Engineer: The target is the PX domain-containing protein from Phytophthora infestans.

Target sequence: MSTLQPLQHLTPVPLEPTLSSKAAAPISFLETIDRIEINHTIVRHDVVYYAVDVFLLHHTSRIPTHNTPTANASRPDYQVLHRFSQFADLRYQAWIYAQRKHEDGHICKYCSKYMHFILYSLSQPSMYVKLVTSVERRKKVLKKFCNAFVDMARSSKMEPHSREAMCDSCQAIPHLVESFLRG

Starting minibinder: MSKRVKILLQQIKEAKEKVKEESGDELLLKFLDILKKEVYENPDNKKIIDILYLEVDNIMHLYGMF

This is the structural model for those sequences.
């Protein structure tokens, strides 16, 4: 068996990192989100599901009198149902990607933000929170958690050097958050 | 009894000592005992052991916020 050698003139430079371009689509989706609300639960087969209400930013130019972004957004644009363990899994997967060693031993600002939240915030789907809080308290915890995760996932595009703020490992995190919010 | 499991059990012990020193929070101490039990019941389950590491780390950091 023989393998073809790569072309001698492989392009010496892709002008943009491929991993950065892989995160662009989910970040663009997350930038369309105005806010997340969790106001209701549904019980199915004795399991509590939290209704994750997603409110998107709307750019209507048809009627200028409705230029306030959320004035008529009392209903979510869509809803995704998740049980507590699915929120916990999102936290766990983000933790896995954000804790990996970075090139040159640096922790990028993006990962540092996630690690700080995961380690220091009370508003998380931890085993402790599930054990000691009521469903009503958990709705508030999970709402804060989801909004913080969305804000952190898309934050790299808010800086002039967003690609420098994300390592290869953490570019998976916007995909995790998008997947969770689309169901 | 892997090295990872031994380290985790030691971290749980250290977390309990810190909780006793800081507040003596009985509910949190019982929770740490639950985590210890989960280690003994799932010593070869990598995902469960990872989650238990995260839970212990989270508690250690939260207690530094009190």
């Amino acid at each position: 068996m023989s393998t073809l050698q790569p072309l001698q003139h492989l392009t010496p430079v892709p002008l943009e990192p491929t991993l950065s371009s892989k995160a662009a689509a989910p970040i663009s989706f997350l930038e369309t989100i105005d806010r997340i609300e969790i106001n209701h639960t549904i019980v199915r087969h004795d399991v509590v599901y939290y209704a994750v209400d997603v409110f998107l930013l709307h750019h209507t130019s048809r009627i200028p009198t409705h230029n306030t972004p959320t004035a008529n957004a009392s209903r979510p644009d869509y809803q995704v149902l998740h049980r507590f363990s699915q929120f916990a899994d999102l936290r766990y997967q983000a933790w896995i990607y954000a804790q990996r060693k970075h090139e040159d031993g640096h922790i990028c600002k993006y990962c540092s933000k996630y690690m700080h939240f995961i380690l220091y915030s009370l508003s998380q789907p931890s085993m402790y929170v599930k054990l000691v809080t009521s469903v009503e308290r958990r709705k508030k915890v999970l709402k804060k958690f989801c909004n913080a995760f969305v804000d952190m996932a898309r934050s790299s595009k808010m800086e002039p050097h967003s690609r420098e703020a994300m390592c290869d490992s953490c570019q998976a995190i916007p995909h995790l958050v998008e997947s969770f919010l689309r169901g | 009894m892997s090295k990872r499991v031994k380290i985790l059990l030691q971290q749980i012990k250290e977390a309990k000592e810190k909780v006793k020193e800081e507040s003596g929070d009985e509910l949190l101490l019982k929770f740490l005992d639950i985590l210890k039990k989960e280690v003994y019941e799932n010593p070869d389950n990598k995902k469960i052991i990872d989650i238990l590491y995260l839970e212990v780390d989270n508690i250690m950091h939260l207690y530094g916020m009190f």

Analyst: All structures and binding effects here are predictions from scoring computer-modelled interfaces, not measurements.

Engineer: The first step is p.Glu55Thr, in the binder's third helix. What does it do?

Analyst: Glu55 forms a salt bridge with target Arg91, rests against Ser126 and Met127, and hydrogen-bonds to the Met127 backbone. With threonine, predicted binding is far weaker. The model finds no reliable placement, probably because a short, neutral side chain cannot replace those polar links.

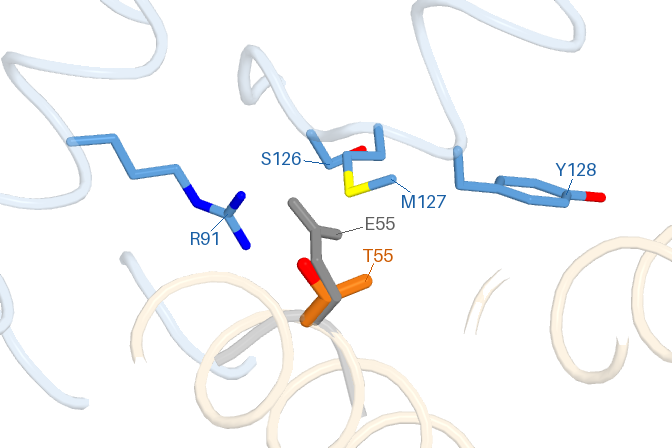
Binder p.Glu55Thr overlaid on the earlier pose near target Arg91, Ser126 and Met127, with the old side chain gray, the new one orange and target residues blue. Dashes in these pictures mark polar contacts in a single prediction; the text goes by what most predictions agree on, which may be fewer bonds.

Engineer: What about p.Leu35Met + p.Leu54Phe?

Analyst: Leu35, in the second helix, touches target Met127, while Leu54, in the third, lies against Arg91 and Trp95. This variant is much less likely to bind, by the model, and has no dependable pose. The ring may crowd the interface, but either mutation could be responsible.

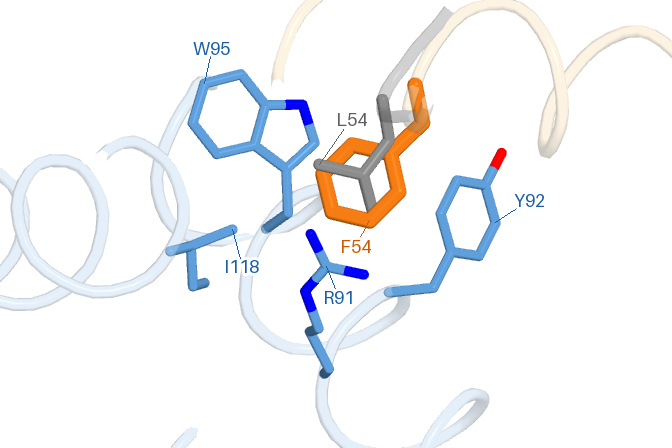
Binder p.Leu54Phe beside target Arg91, Tyr92, Trp95 and Ile118.

Engineer: And p.Leu27Lys, in the second helix?

Analyst: Leu27 meets target Val132. Predicted binding is about the same. Lysine makes no consistent target contact, suggesting that this hydrophobic touch contributes little. The working design keeps leucine.

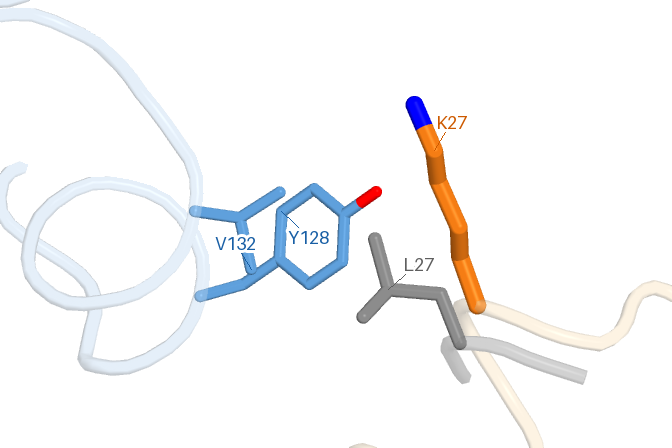
Binder p.Leu27Lys near target Tyr128 and Val132.

Engineer: How does p.Phe31Tyr fare, on that same helix?

Analyst: Phe31 sits against a hydrophobic patch of target Met127, Tyr128 and Leu131. The variant is a poorer predicted binder. Tyrosine keeps those neighbors and hydrogen-bonds to the Tyr128 backbone, and binder Leu54 gains Ile118. However, binder Leu27 loses Val132 and binder Asn58 loses its bond to Arg91, so accommodating the hydroxyl may shift the interface.

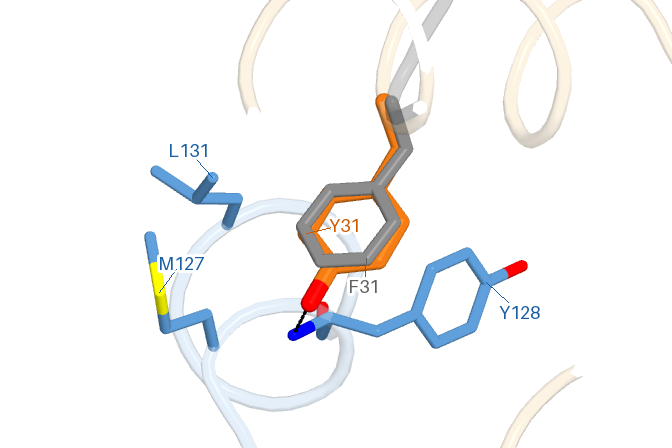
Binder p.Phe31Tyr with target Met127, Tyr128 and Leu131.

Engineer: What happens with p.Leu27Phe + p.Leu54Glu?

Analyst: These replace the leucines touching target Val132 and the Arg91–Trp95 pair, respectively. The result is far inferior by the score, with no trustworthy placement. Putting a charge where leucine covers tryptophan could be costly, though the new phenylalanine might also interfere.

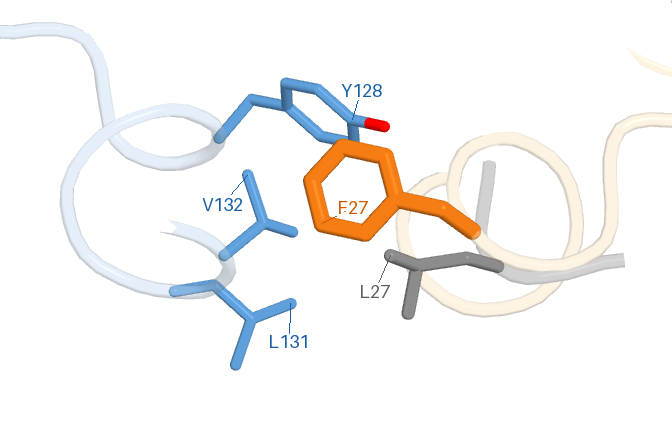
Binder p.Leu27Phe overlaid on the earlier pose near target Tyr128, Leu131 and Val132.

Engineer: Take p.Asn58Thr, in the third helix.

Analyst: Asn58 hydrogen-bonds to target Arg91 and to the backbones of Ile118 and Leu119. The variant is predicted to bind more weakly. Threonine retains only the Arg91 bond, presumably lacking the reach to bridge across to the backbone.

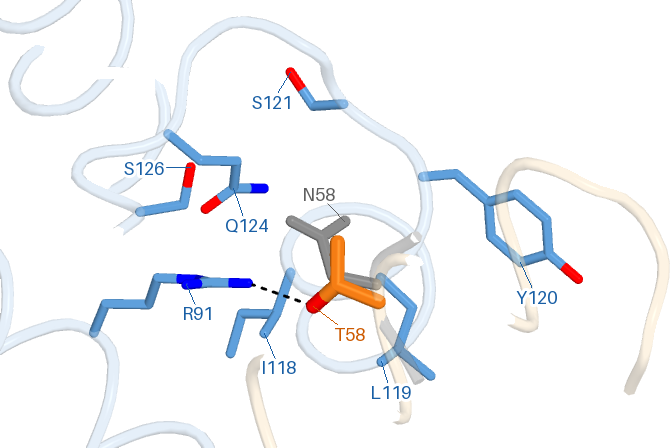
Binder p.Asn58Thr with target Arg91, Ile118, Leu119 and nearby residues.

Engineer: How about p.Phe31Met + p.Asp50Gln?

Analyst: Phe31 covers the target's Met127 patch, and Asp50, in the third helix, contacts and hydrogen-bonds to target Tyr92. Together the mutations give a much poorer predicted binder. No convincing pose emerges, so contacts cannot show which matters more.

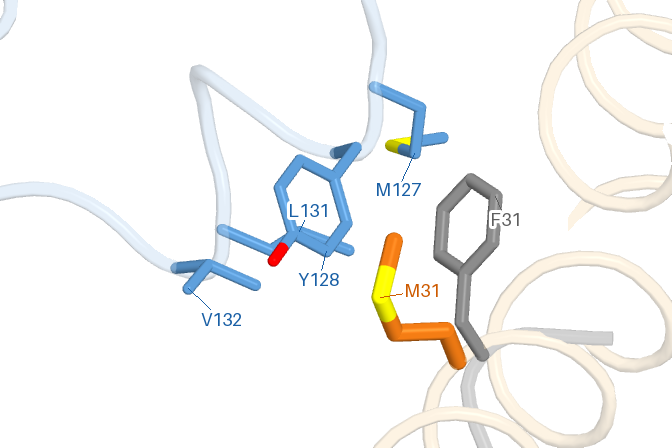
Binder p.Phe31Met near target Met127, Tyr128, Leu131 and Val132.

Engineer: What does p.Asp25Thr + p.Leu35Phe do?

Analyst: Asp25, in a binder loop, only grazes target Tyr128, while Leu35 leans on Met127. Predicted binding becomes far weaker, and the model cannot settle on an arrangement. Phenylalanine may be too bulky beside Met127, but the loop change could also contribute.

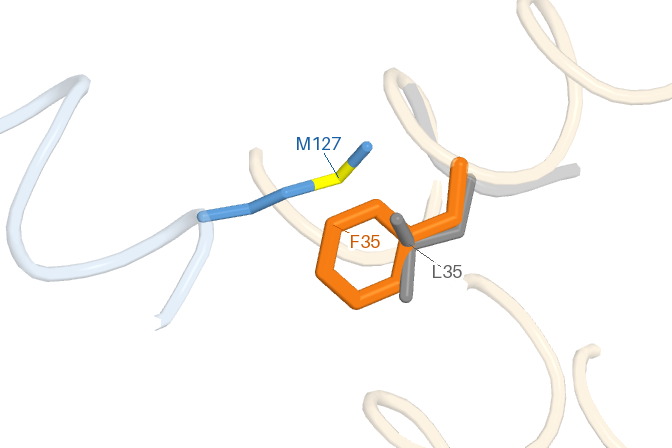
Binder p.Leu35Phe beside target Met127.

Engineer: And p.Phe31Ser?

Analyst: This removes the ring lying against target Met127, Tyr128 and Leu131. The variant is less likely to bind, by the model. Serine just brushes Tyr128 and Leu131, and such a small polar group probably leaves the patch poorly covered.

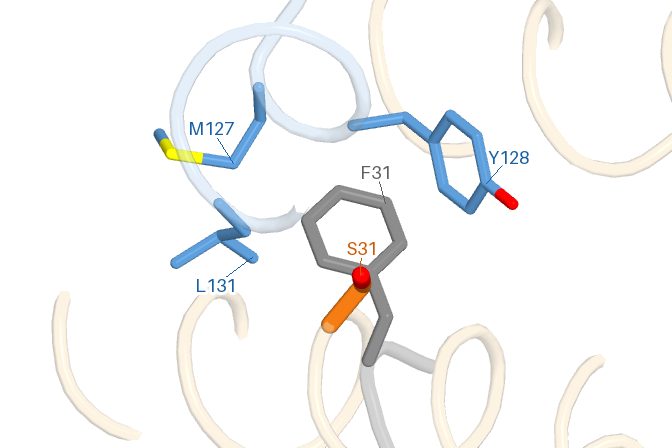
Binder p.Phe31Ser with target Met127, Tyr128 and Leu131.

Engineer: What comes of p.Glu55Val + p.Asp57Gly?

Analyst: Glu55 links target Arg91 to the Met127 backbone, and nearby Asp57 touches Leu119. This variant is predicted to bind far more weakly, without a reliable pose. Valine cannot form the salt bridge, which fits the threonine result, although glycine might also loosen the helix.

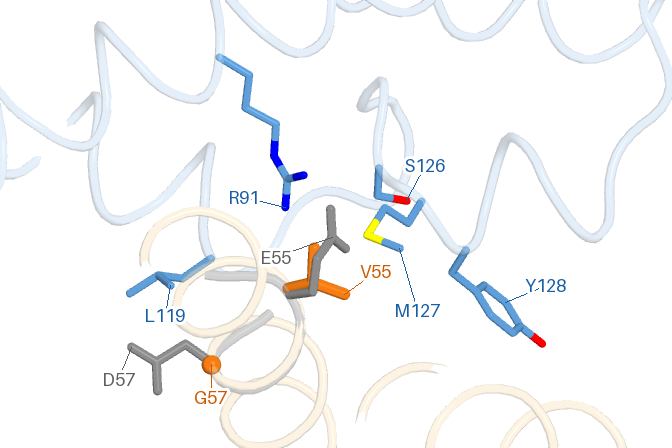
Binder p.Glu55Val + p.Asp57Gly overlaid on the earlier pose near target Arg91, Leu119, Ser126 and Met127.

Engineer: Consider p.His61Tyr, toward the end of the third helix.

Analyst: His61 rests against target Leu119 and Tyr120. The variant is inferior by the score. Tyrosine keeps Tyr120 but loses Leu119, while binder Asp50 picks up Trp95. The larger ring may fit this spot less well.

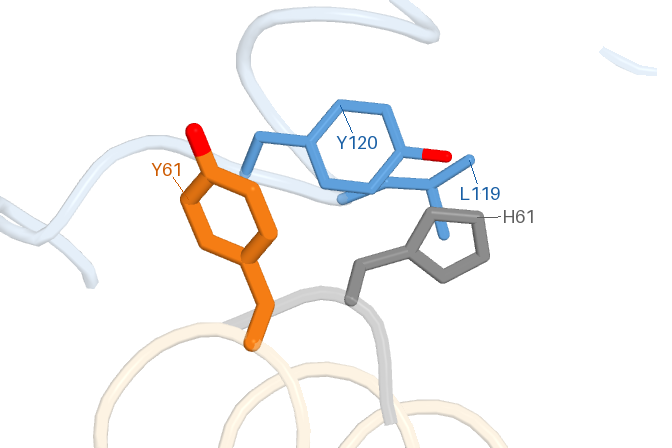
Binder p.His61Tyr with target Leu119 and Tyr120.

Engineer: What about p.Asn58Gln?

Analyst: Asn58 bridges target Arg91 and the Ile118–Leu119 backbone. With glutamine, predicted binding is stronger, and this becomes the working design. The Arg91 bond stays, while the backbone bonding moves to Ser121 in a target loop. The extra methylene plausibly lets the amide span the gap more comfortably.

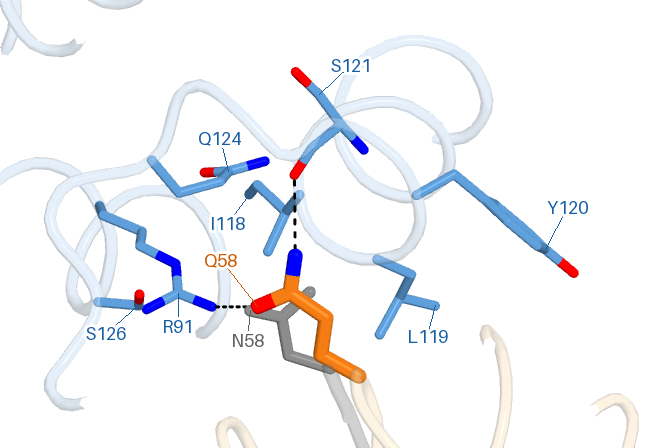
Binder p.Asn58Gln with target Arg91, Ile118, Leu119, Ser121 and nearby residues.

Engineer: From there, what does p.Gln58Tyr do?

Analyst: It replaces the amide joining target Arg91 and the Ser121 backbone. The variant is far less likely to bind, by the model. Tyrosine still bonds to that backbone and contacts Leu119, Tyr120 and Gln124, but loses Arg91. Together with the threonine result, this suggests that the position needs to engage both sides. Gln58 stays.

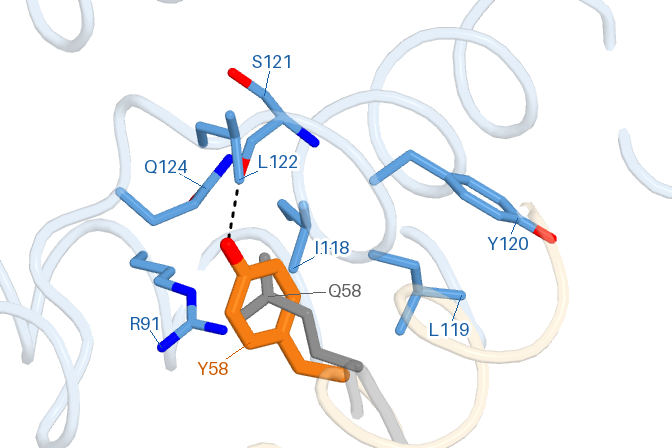
Binder p.Gln58Tyr with target Arg91, Leu119, Tyr120, Ser121, Gln124 and nearby residues.

Engineer: And p.His61Lys?

Analyst: His61 still lies against target Leu119 and Tyr120. Lysine makes a poorer predicted binder. It touches the same residues, so the contacts do not explain the difference. Histidine's compact ring may simply suit the surface better than either replacement.

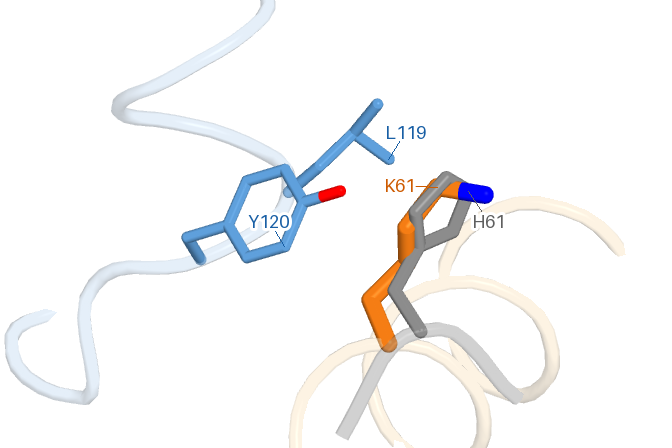
Binder p.His61Lys with target Leu119 and Tyr120.

Engineer: How does p.Phe31Val + p.Asp50Gly turn out?

Analyst: Phe31 covers target Met127, Tyr128 and Leu131, and Asp50 now touches Trp95 as well as hydrogen-bonding to Tyr92. The variant is predicted to bind more tightly, so both mutations join the working design.

Valine keeps Met127 and Tyr128, while glycine only skims Tyr92 and Trp95. Binder Leu54 gains Tyr92, though binder Leu52 loses Met127 and binder Asp57 loses Leu119. Smaller side chains may let the helices settle differently, with valine preserving hydrophobic cover that serine lacks. Neither mutation appears alone, so neither can take the credit.

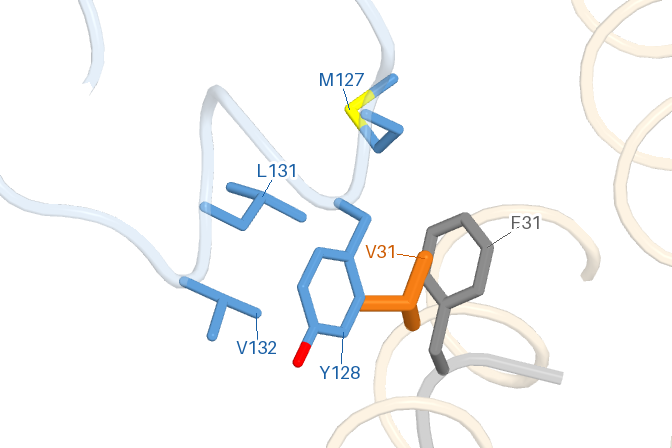
Binder p.Phe31Val near target Met127, Tyr128, Leu131 and Val132.

Engineer: What happens with p.Ile51Gln, in the third helix?

Analyst: Ile51 sits against target Tyr92. The variant is superior by the score and becomes the working design. Glutamine keeps that contact, while binder Lys47 loses Tyr92 and binder Leu54 loses Ile118. No new hydrogen bond appears, and the contacts leave the gain unexplained.

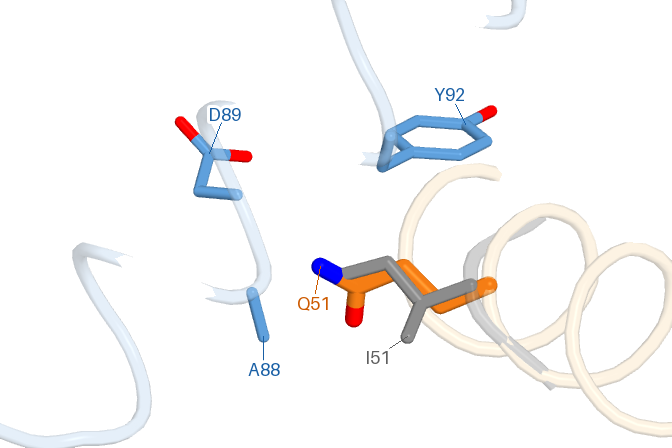
Binder p.Ile51Gln near target Ala88, Asp89 and Tyr92.

Engineer: Which design is best overall?

Analyst: The one carrying p.Phe31Val + p.Asp50Gly + p.Ile51Gln + p.Asn58Gln. It is a far better predicted binder than the starting design, and its interface is modelled with confidence.

Final sequence: MSKRVKILLQQIKEAKEKVKEESGDELLLKVLDILKKEVYENPDNKKIIGQLYLEVDQIMHLYGMF

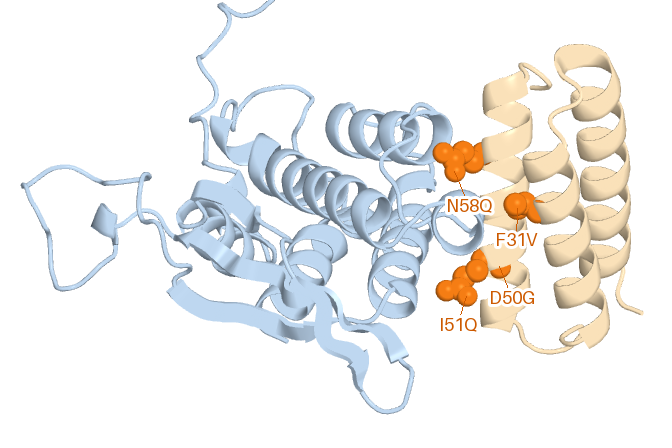
The whole final complex, with the target pale blue, the binder pale orange and side chains that differ from the start as orange spheres.

Engineer: What does this target want from a binder?

Analyst: The predictions favor polar links around target Arg91, flanked by moderately sized hydrophobic side chains. Binder Glu55 supplies the salt bridge and reaches the Met127 backbone, while Gln58 connects Arg91 to the Ser121 backbone. Binder Lys47 also pairs with target Asp89, though no step tests its importance.

Around these, the model favors binder Leu54 against Arg91, Tyr92 and Trp95, Gln51 beside Tyr92, and His61 against Leu119 and Tyr120. On the binder's second helix, Val31 and Leu35 cover target Met127, with Val31 also meeting Tyr128. The support for Val31 comes only in combination with Gly50, and position 27 tolerates lysine.

The predictions argue against short neutral residues at binder position 55, threonine or tyrosine at 58, serine or tyrosine at 31, and tyrosine or lysine at 61. Replacing Leu35 or Leu54 also looks risky, although that evidence comes entirely from paired mutations.